Designing a minibinder for an SCP-2 sterol transfer family protein

The target is an SCP-2 sterol transfer family protein from Marinospirillum, or possibly one domain of it. The site is mostly helical, with some strand and loop, and mixes hydrophobic side chains with arginines and lysines.

Target sequence: MLKLRFLLWMLGRLLKGAWRKDEAFRQKLEQQPLRFVIKTSDQRLGRSYSLQPNGIQSTSGDLDQADMKLVFNTPTEAWQTLTSKDKNAFMRAIQEGAVKVEGDYKQLFHLQGLMKHLKV

Starting binder, 91 residues: MSLKKLSEKEKEKLLKEVLKVLEKIDNSSNSEKISVYIMMFKLIISAGIDGDPDWLEIYEDFKEELEKHANDPQIKKLLKEMEKLEKKLNQ

Structure prediction before any mutation:
Amino acid sequence: MLKLRFLLWMLGRLLKGAWRKDEAFRQKLEQQPLRFVIKTSDQRLGRSYSLQPNGIQSTSGDLDQADMKLVFNTPTEAWQTLTSKDKNAFMRAIQEGAVKVEGDYKQLFHLQGLMKHLKV
Amino acid sequence: MSLKKLSEKEKEKLLKEVLKVLEKIDNSSNSEKISVYIMMFKLIISAGIDGDPDWLEIYEDFKEELEKHANDPQIKKLLKEMEKLEKKLNQ
């Protein structure tokens, strides 16, 4: 069973890879940068991501200036949601209560579009 | 432990050698669980080669996970490779 910390760390590496290799990914960030956090409801694990036209930063911990935060109940639900190829995965997870969105909910659609550029 | 005894090129060469050993272990494995663990180990080592600032923290978390299954001979083999790597990094 993979730990959530490994998953969140790998996501940062996948985002950096997309930024380097995918011009469409970079163009989306030029139009709209994104700062987001993924964390657990007990706040024991979290990772912040700064997606900018000029680069990707990923660090452990929370970020007060994030546009949006995803708060998952369990590592299993986070894994299933974040690795799903189903475009409805985030909305289904929100409807089922597996994740709570803090901040600007519209940014979730932007994040979903960006994540389609990631190779798993 | 400290990783300052080796140059960056020496660290990269050592980590690439670990990737070759892991590939050989993977080719001799019949277990899907062991193959997943080997894939994770390879990803962590590759991150070390790339200079990822968090790779040692992830390495330690992965080692703790493997230690939970230390009675499996193939997991013991992976743990022995981790011990060899750590000794070389500290020399």

All structures and outcomes here come from computation, and no affinity has been measured. Each trial places several mutations in the binder and compares the result with the baseline, the best design so far. At the start, the binder's second and third helices cover target F6, W9 and M10, while its aspartates pair with target R5, R13 and R47.

Trial 1 makes I44L, D54P and E57D, and computed binding goes down sharply. No reliable complex emerges, so explanations are tentative. Binder I44 lies against target F6 and W9, where leucine may fit differently, and proline cannot keep the salt bridge from loop residue D54 to target R47.

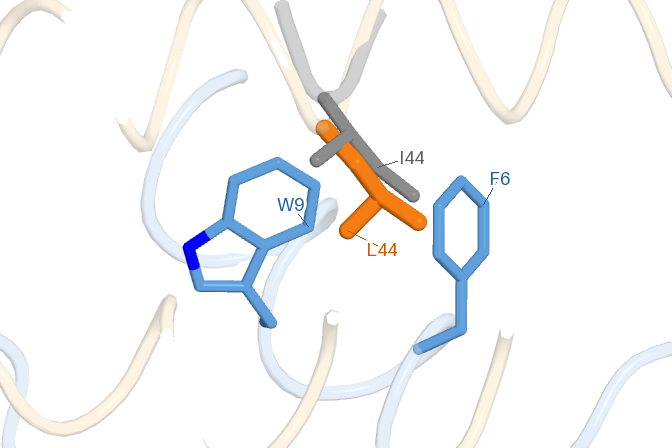
I44L near target F6 and W9, overlaid on the baseline pose, with the old side chain gray, the new one orange and target residues blue. Each close-up shows one of several predicted models, with close polar atoms joined by dashes; the discussion ignores those that don't recur across predictions.

Trial 2, with D50N, D52M and D54G, is predicted to bind far worse and has no trustworthy placement. In the baseline, binder D50 and D52 pair with target R13, and D54 with target R47. Removing all these negative charges plausibly costs much of the attraction to a positive surface.

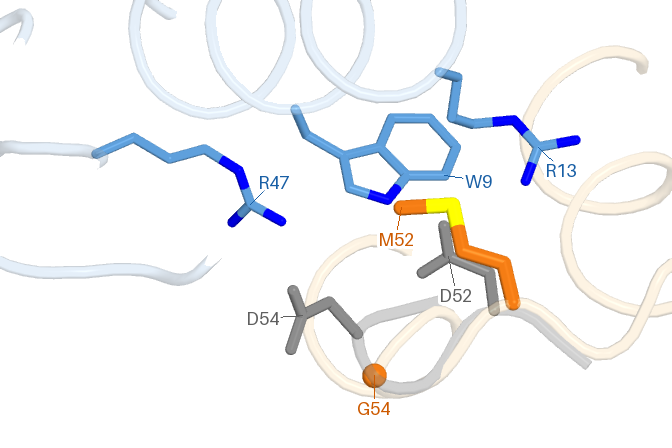
D52M and D54G near target W9, R13 and R47, overlaid on the baseline pose.

In trial 3, A47G, E57G and D61Y give much lower predicted affinity, with the binding mode uncertain. Tyrosine cannot replace the salt bridge from binder D61 to target R5. Glycine gives up the methyl resting on target W9 and R13, and both new glycines could loosen their helices.

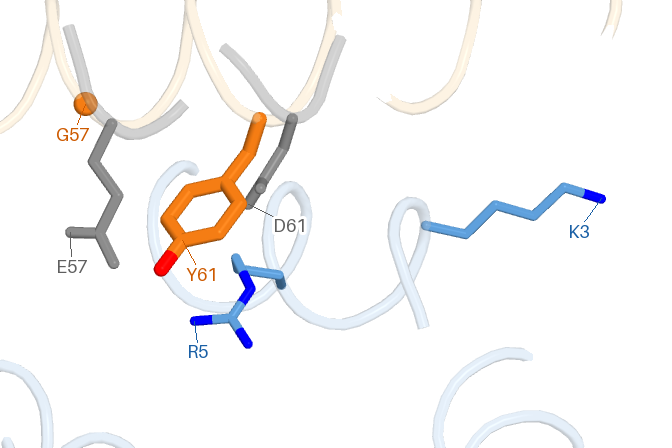
D61Y and E57G beside target K3 and R5.

Trial 4 combines M40L, D50Y and E65D, which are predicted to diminish binding. In the second helix, the shorter leucine keeps target F6 but loses L2, and tyrosine abandons target R13. Binder D65 now touches target L2 and binder E57 pairs with target R5, apparently without making up the loss.

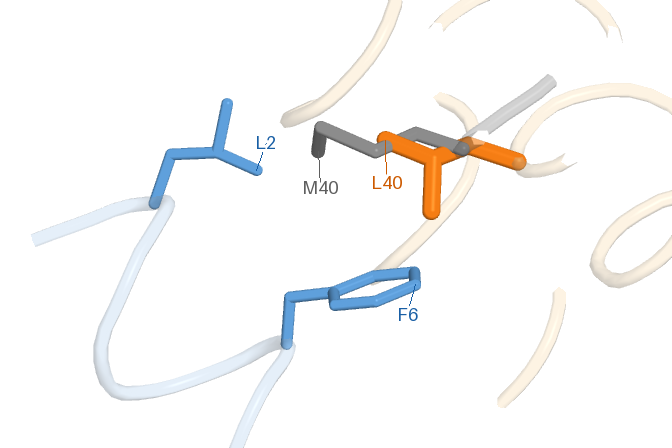
M40L beside target L2 and F6.

Trial 5 brings M40V, D54N and D61E, and the complex is predicted to be greatly destabilized. Its geometry is unresolved. Valine may be too short to span target L2 and F6, and asparagine lacks the charge for target R47. Glutamate at least preserves the charge facing target R5.

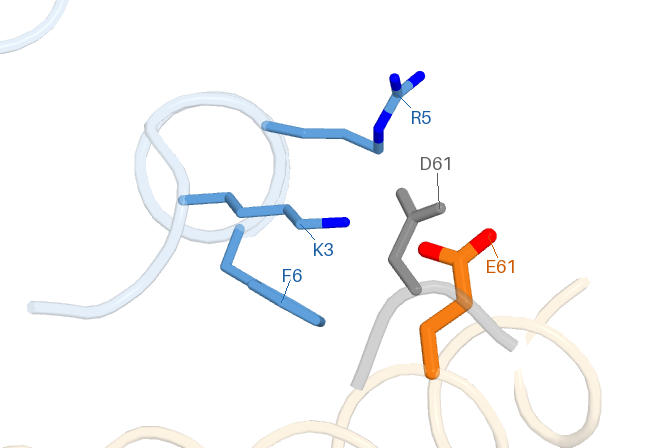
D61E beside target K3, R5 and F6.

With A47M, D52A and D61E in trial 6, computed binding drops steeply. There is no dependable pose to inspect. Methionine may crowd target W9 and R13, while alanine removes the loop carboxylate that engages both through a hydrogen bond and a salt bridge.

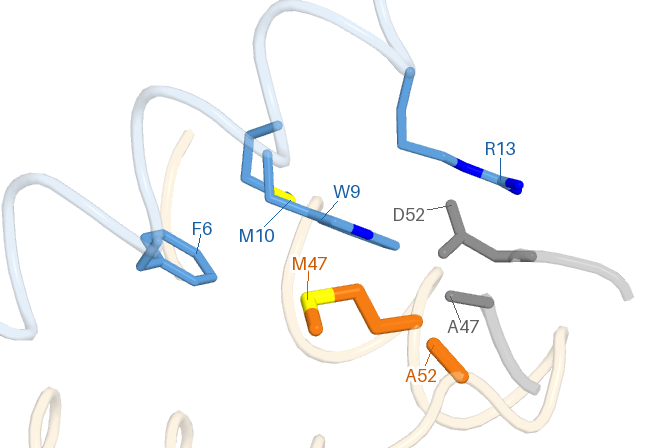
A47M and D52A beside target F6, W9, M10 and R13.

Trial 7 introduces L43F, A47F and D52N. Predicted affinity is far lower, and docking is again uncertain. Aromatic rings on neighboring turns of the second helix may be too bulky against target M10, W9 and R13, and binder position 52 again loses its charge.

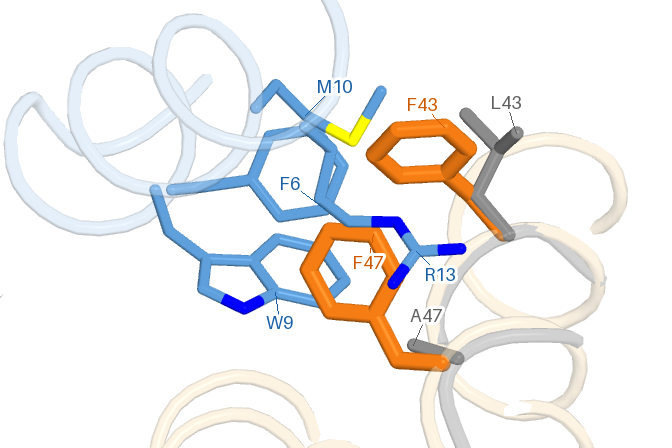
A47F and L43F near target F6, W9, M10 and R13, overlaid on the baseline pose.

Trial 8 makes E23D, V36A and I58M, and computed binding goes up greatly. The binder shifts position. On its first helix, D23 gains a hydrogen bond to target W79, and L15 settles against target M10 and L14. Binder M58 covers target R5, F6 and W9 as isoleucine did, and position 36 still makes no lasting contact. Binder D52 lets go of target W9, and I44 of F6. Engaging the first helix is a plausible source of the gain, though no one mutation can be credited. All three enter the baseline.

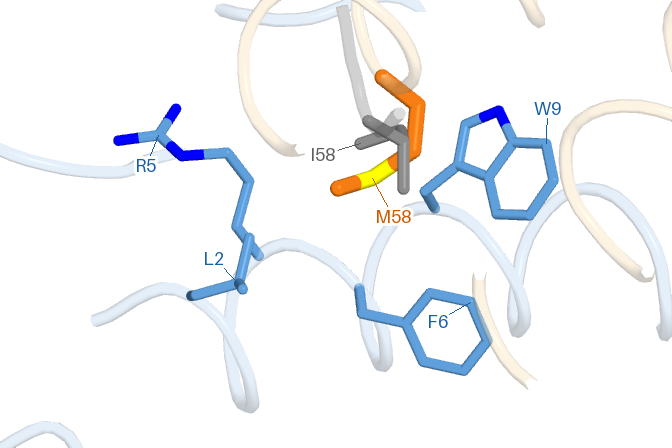
I58M beside target L2, R5, F6 and W9.

Trial 9, with E8D, V18A and A47G, is predicted to bind better. Binder E8 only grazed target R20 and K21, whereas the shorter aspartate forms a salt bridge with R20. Alanine at 18 releases target F6, which binder L15 now reaches, and G47 hardly meets the target. The new charge pair and repacking may outweigh those losses. These mutations are also carried forward.

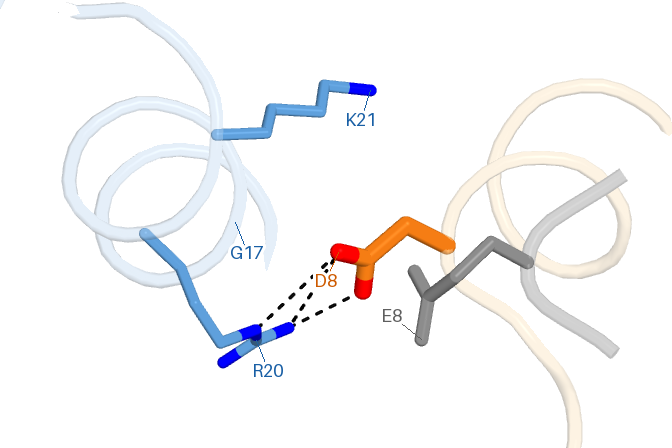
E8D beside target G17, R20 and K21.

Trial 10 applies Y37F, E65D and L66V, leaving computed binding essentially unchanged. Binder positions 37 and 66 have no persistent target contact before or after, and either acid at 65 touches target L2. These conservative swaps seem tolerated, but the baseline stays.

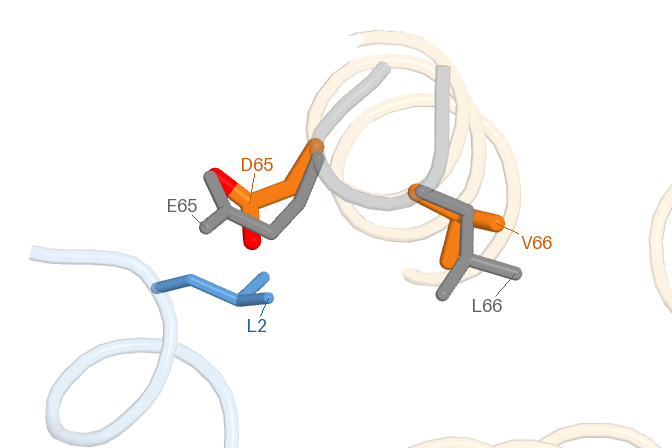
E65D and L66V, with target L2.

In trial 11, L15Q, M40F and E57D are predicted to diminish binding severely. Binder L15 nestles among target F6, M10, L14 and V120, and polar glutamine keeps only M10 and L14. Phenylalanine at 40 loses target L2, as leucine did. Position 57 had little contact to lose, so thinner hydrophobic packing is the likelier cause.

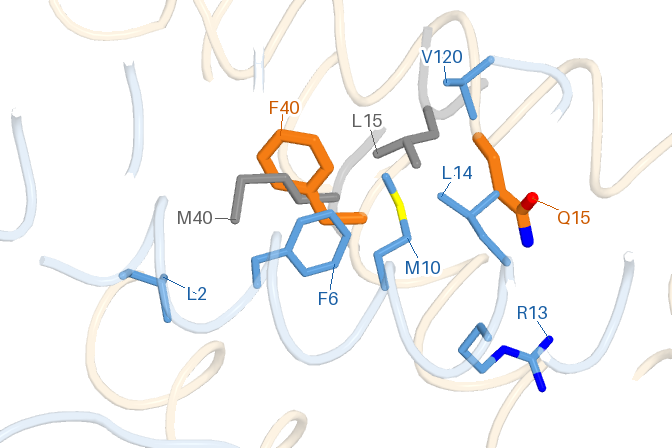
L15Q and M40F beside target L2, F6, M10, R13, L14 and V120.

Trial 12 makes P53R, D54S and M58P, and predicted affinity is lower. Serine takes over hydrogen bonding to target W9 from binder position 53, but drops the salt bridge to target R47, which binder E57 picks up. Proline at 58 loses target R5 and F6 and may distort the third helix.

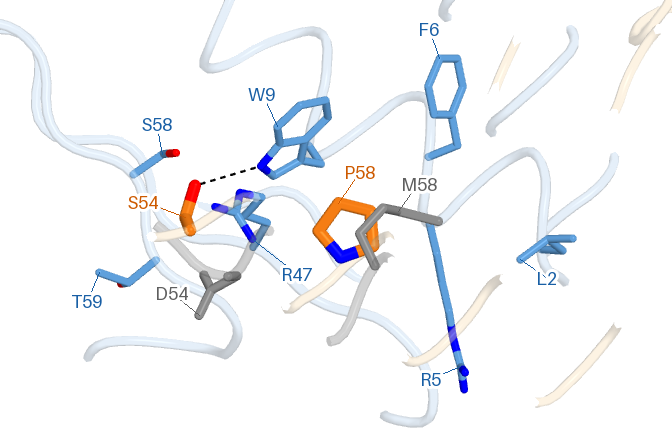
D54S and M58P beside target L2, R5, F6, W9, R47, S58 and T59.

For D8H, P53M and E65D in trial 13, computed binding goes down. Histidine trades the salt bridge with target R20 for contact with K21. Methionine loses the backbone hydrogen bond to target W9, and binder D52 parts from target K16. Since E65D was tolerated in trial 10, suspicion falls on the other mutations.

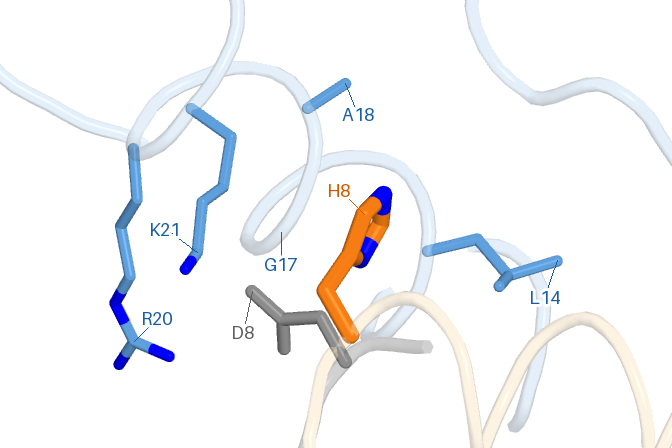
D8H beside target L14, G17, A18, R20 and K21.

Trial 14, with E12Q, S28A and G47A, is predicted to bind about as well as the baseline, which is retained. Glutamine loses target K21 and V120, but binder D8 takes up the salt bridge to K21. Alanine at 47 again rests on target W9 and R13, and position 28 stays out of contact. Glycine at 47 therefore seems unnecessary.

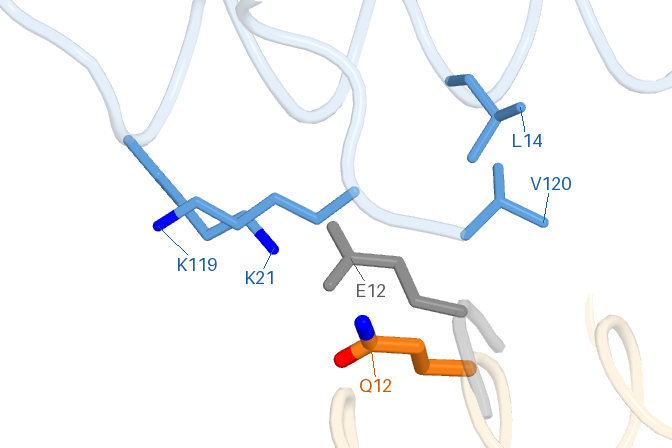
E12Q beside target L14, K21, K119 and V120.

Trial 15 combines K11D, D52W and D54Q, which are predicted to destabilize the complex greatly. Aspartate at 11 turns a like-charge encounter with target R13 into a salt bridge. However, the loop loses its salt bridges to target R13, K16 and R47, and binder L15 slips off target F6 and V120. One favorable pair apparently cannot compensate.

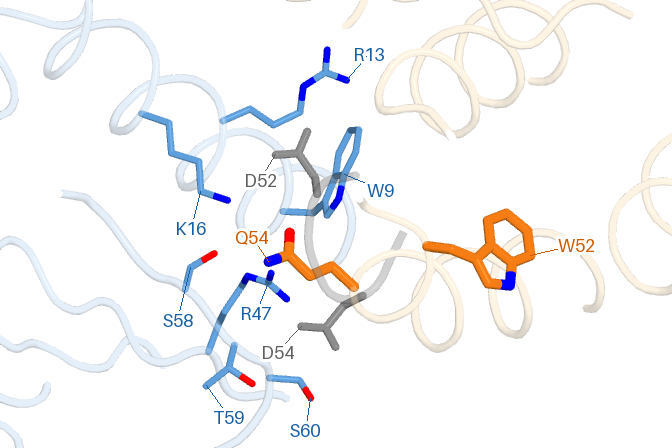
D54Q and D52W beside target W9, R13, K16, R47, S58, T59 and S60.

Trial 16 uses D8E, E12Q and S46T and is predicted to bind worse. The first helix loses its salt bridges to target R20 and K21, and threonine fails to keep the serine's hydrogen bond to target R13. E12Q may matter more here than in trial 14, where binder D8 could stand in for it.

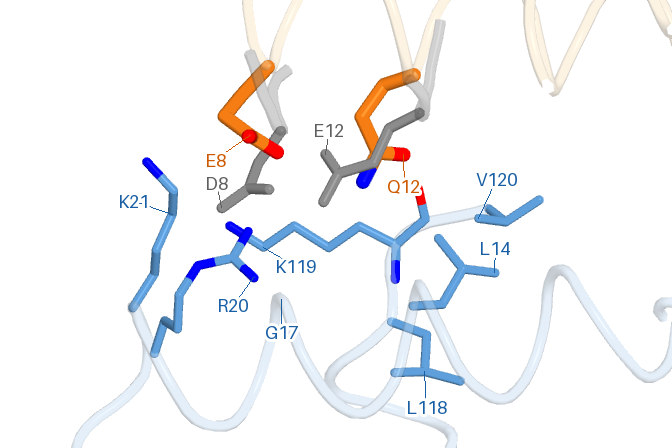
E12Q and D8E beside target L14, G17, R20, K21, L118, K119 and V120.

In trial 17, K16E, M40Q and D52Q send computed binding far down, leaving no credible pose. Binder K16 had rested on target V120. Glutamine at 40 puts a polar group where methionine met target L2 and F6, and at 52 it removes the charge shared by target R13 and K16.

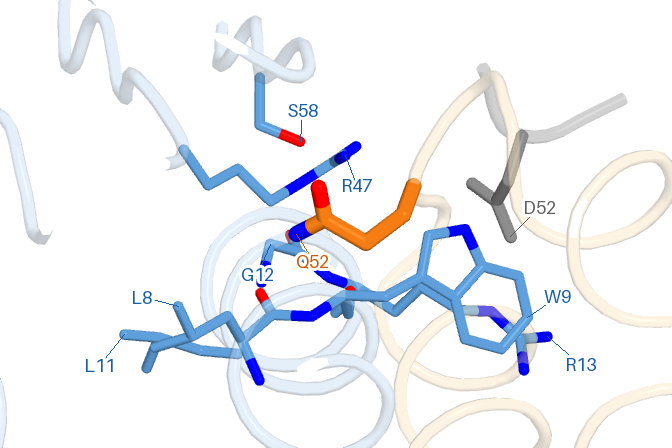
D52Q near target W9, R13, R47 and S58, overlaid on the baseline pose.

Trial 18 makes D8K, M58I and D61E, with little change in predicted affinity, so the baseline stands. Isoleucine covers the same target residues as methionine, and glutamate keeps the salt bridge to target R5 while reaching L2. Lysine leaves target R20 to lie against G17, A18 and K21. Neither M58 nor the R20 salt bridge appears essential, although opposing effects could cancel.

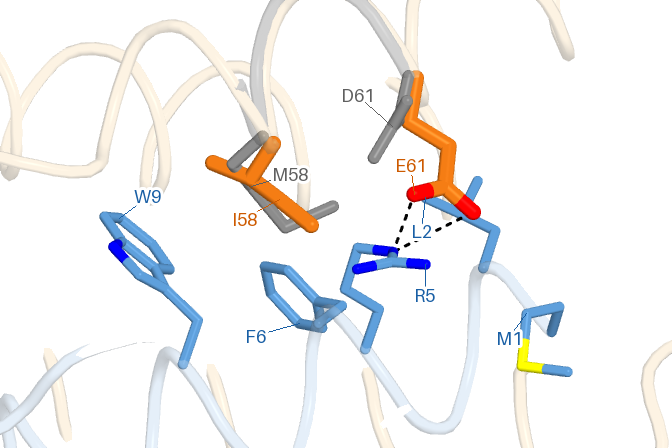
M58I and D61E beside target M1, L2, R5, F6 and W9.

The best design is that of trial 9, carrying E8D, V18A, E23D, V36A, A47G and I58M. It is predicted to bind far better than the start.

Final binder: MSLKKLSDKEKEKLLKEALKVLDKIDNSSNSEKISAYIMMFKLIISGGIDGDPDWLEMYEDFKEELEKHANDPQIKKLLKEMEKLEKKLNQ

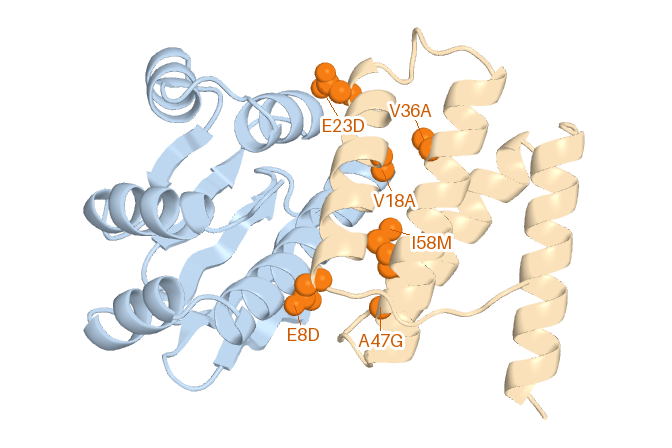
The final complex, with the target pale blue, the binder pale orange and side chains that differ from the start as orange spheres.

The predictions favor a hydrophobic center surrounded by acidic side chains. Binder L15, M40, L43, I44 and methionine or isoleucine at 58 cover target L2, F6, W9, M10 and L14. The first helix extends the interface to target W79 through L19, L22 and D23. Around this center, binder D50 and D52 meet target R13, D54 meets R47, and either acid at 61 meets R5. Binder S46 and P53 add hydrogen bonds, while positions 8 and 12 are more forgiving.

Every variant that replaces binder M40, D52 or D54 is predicted to bind worse, though always alongside other mutations. The predictions thus favor keeping those residues and a small side chain at 47, and avoiding polar groups at 15 and 40, proline at 58, and loss of the loop's negative charge.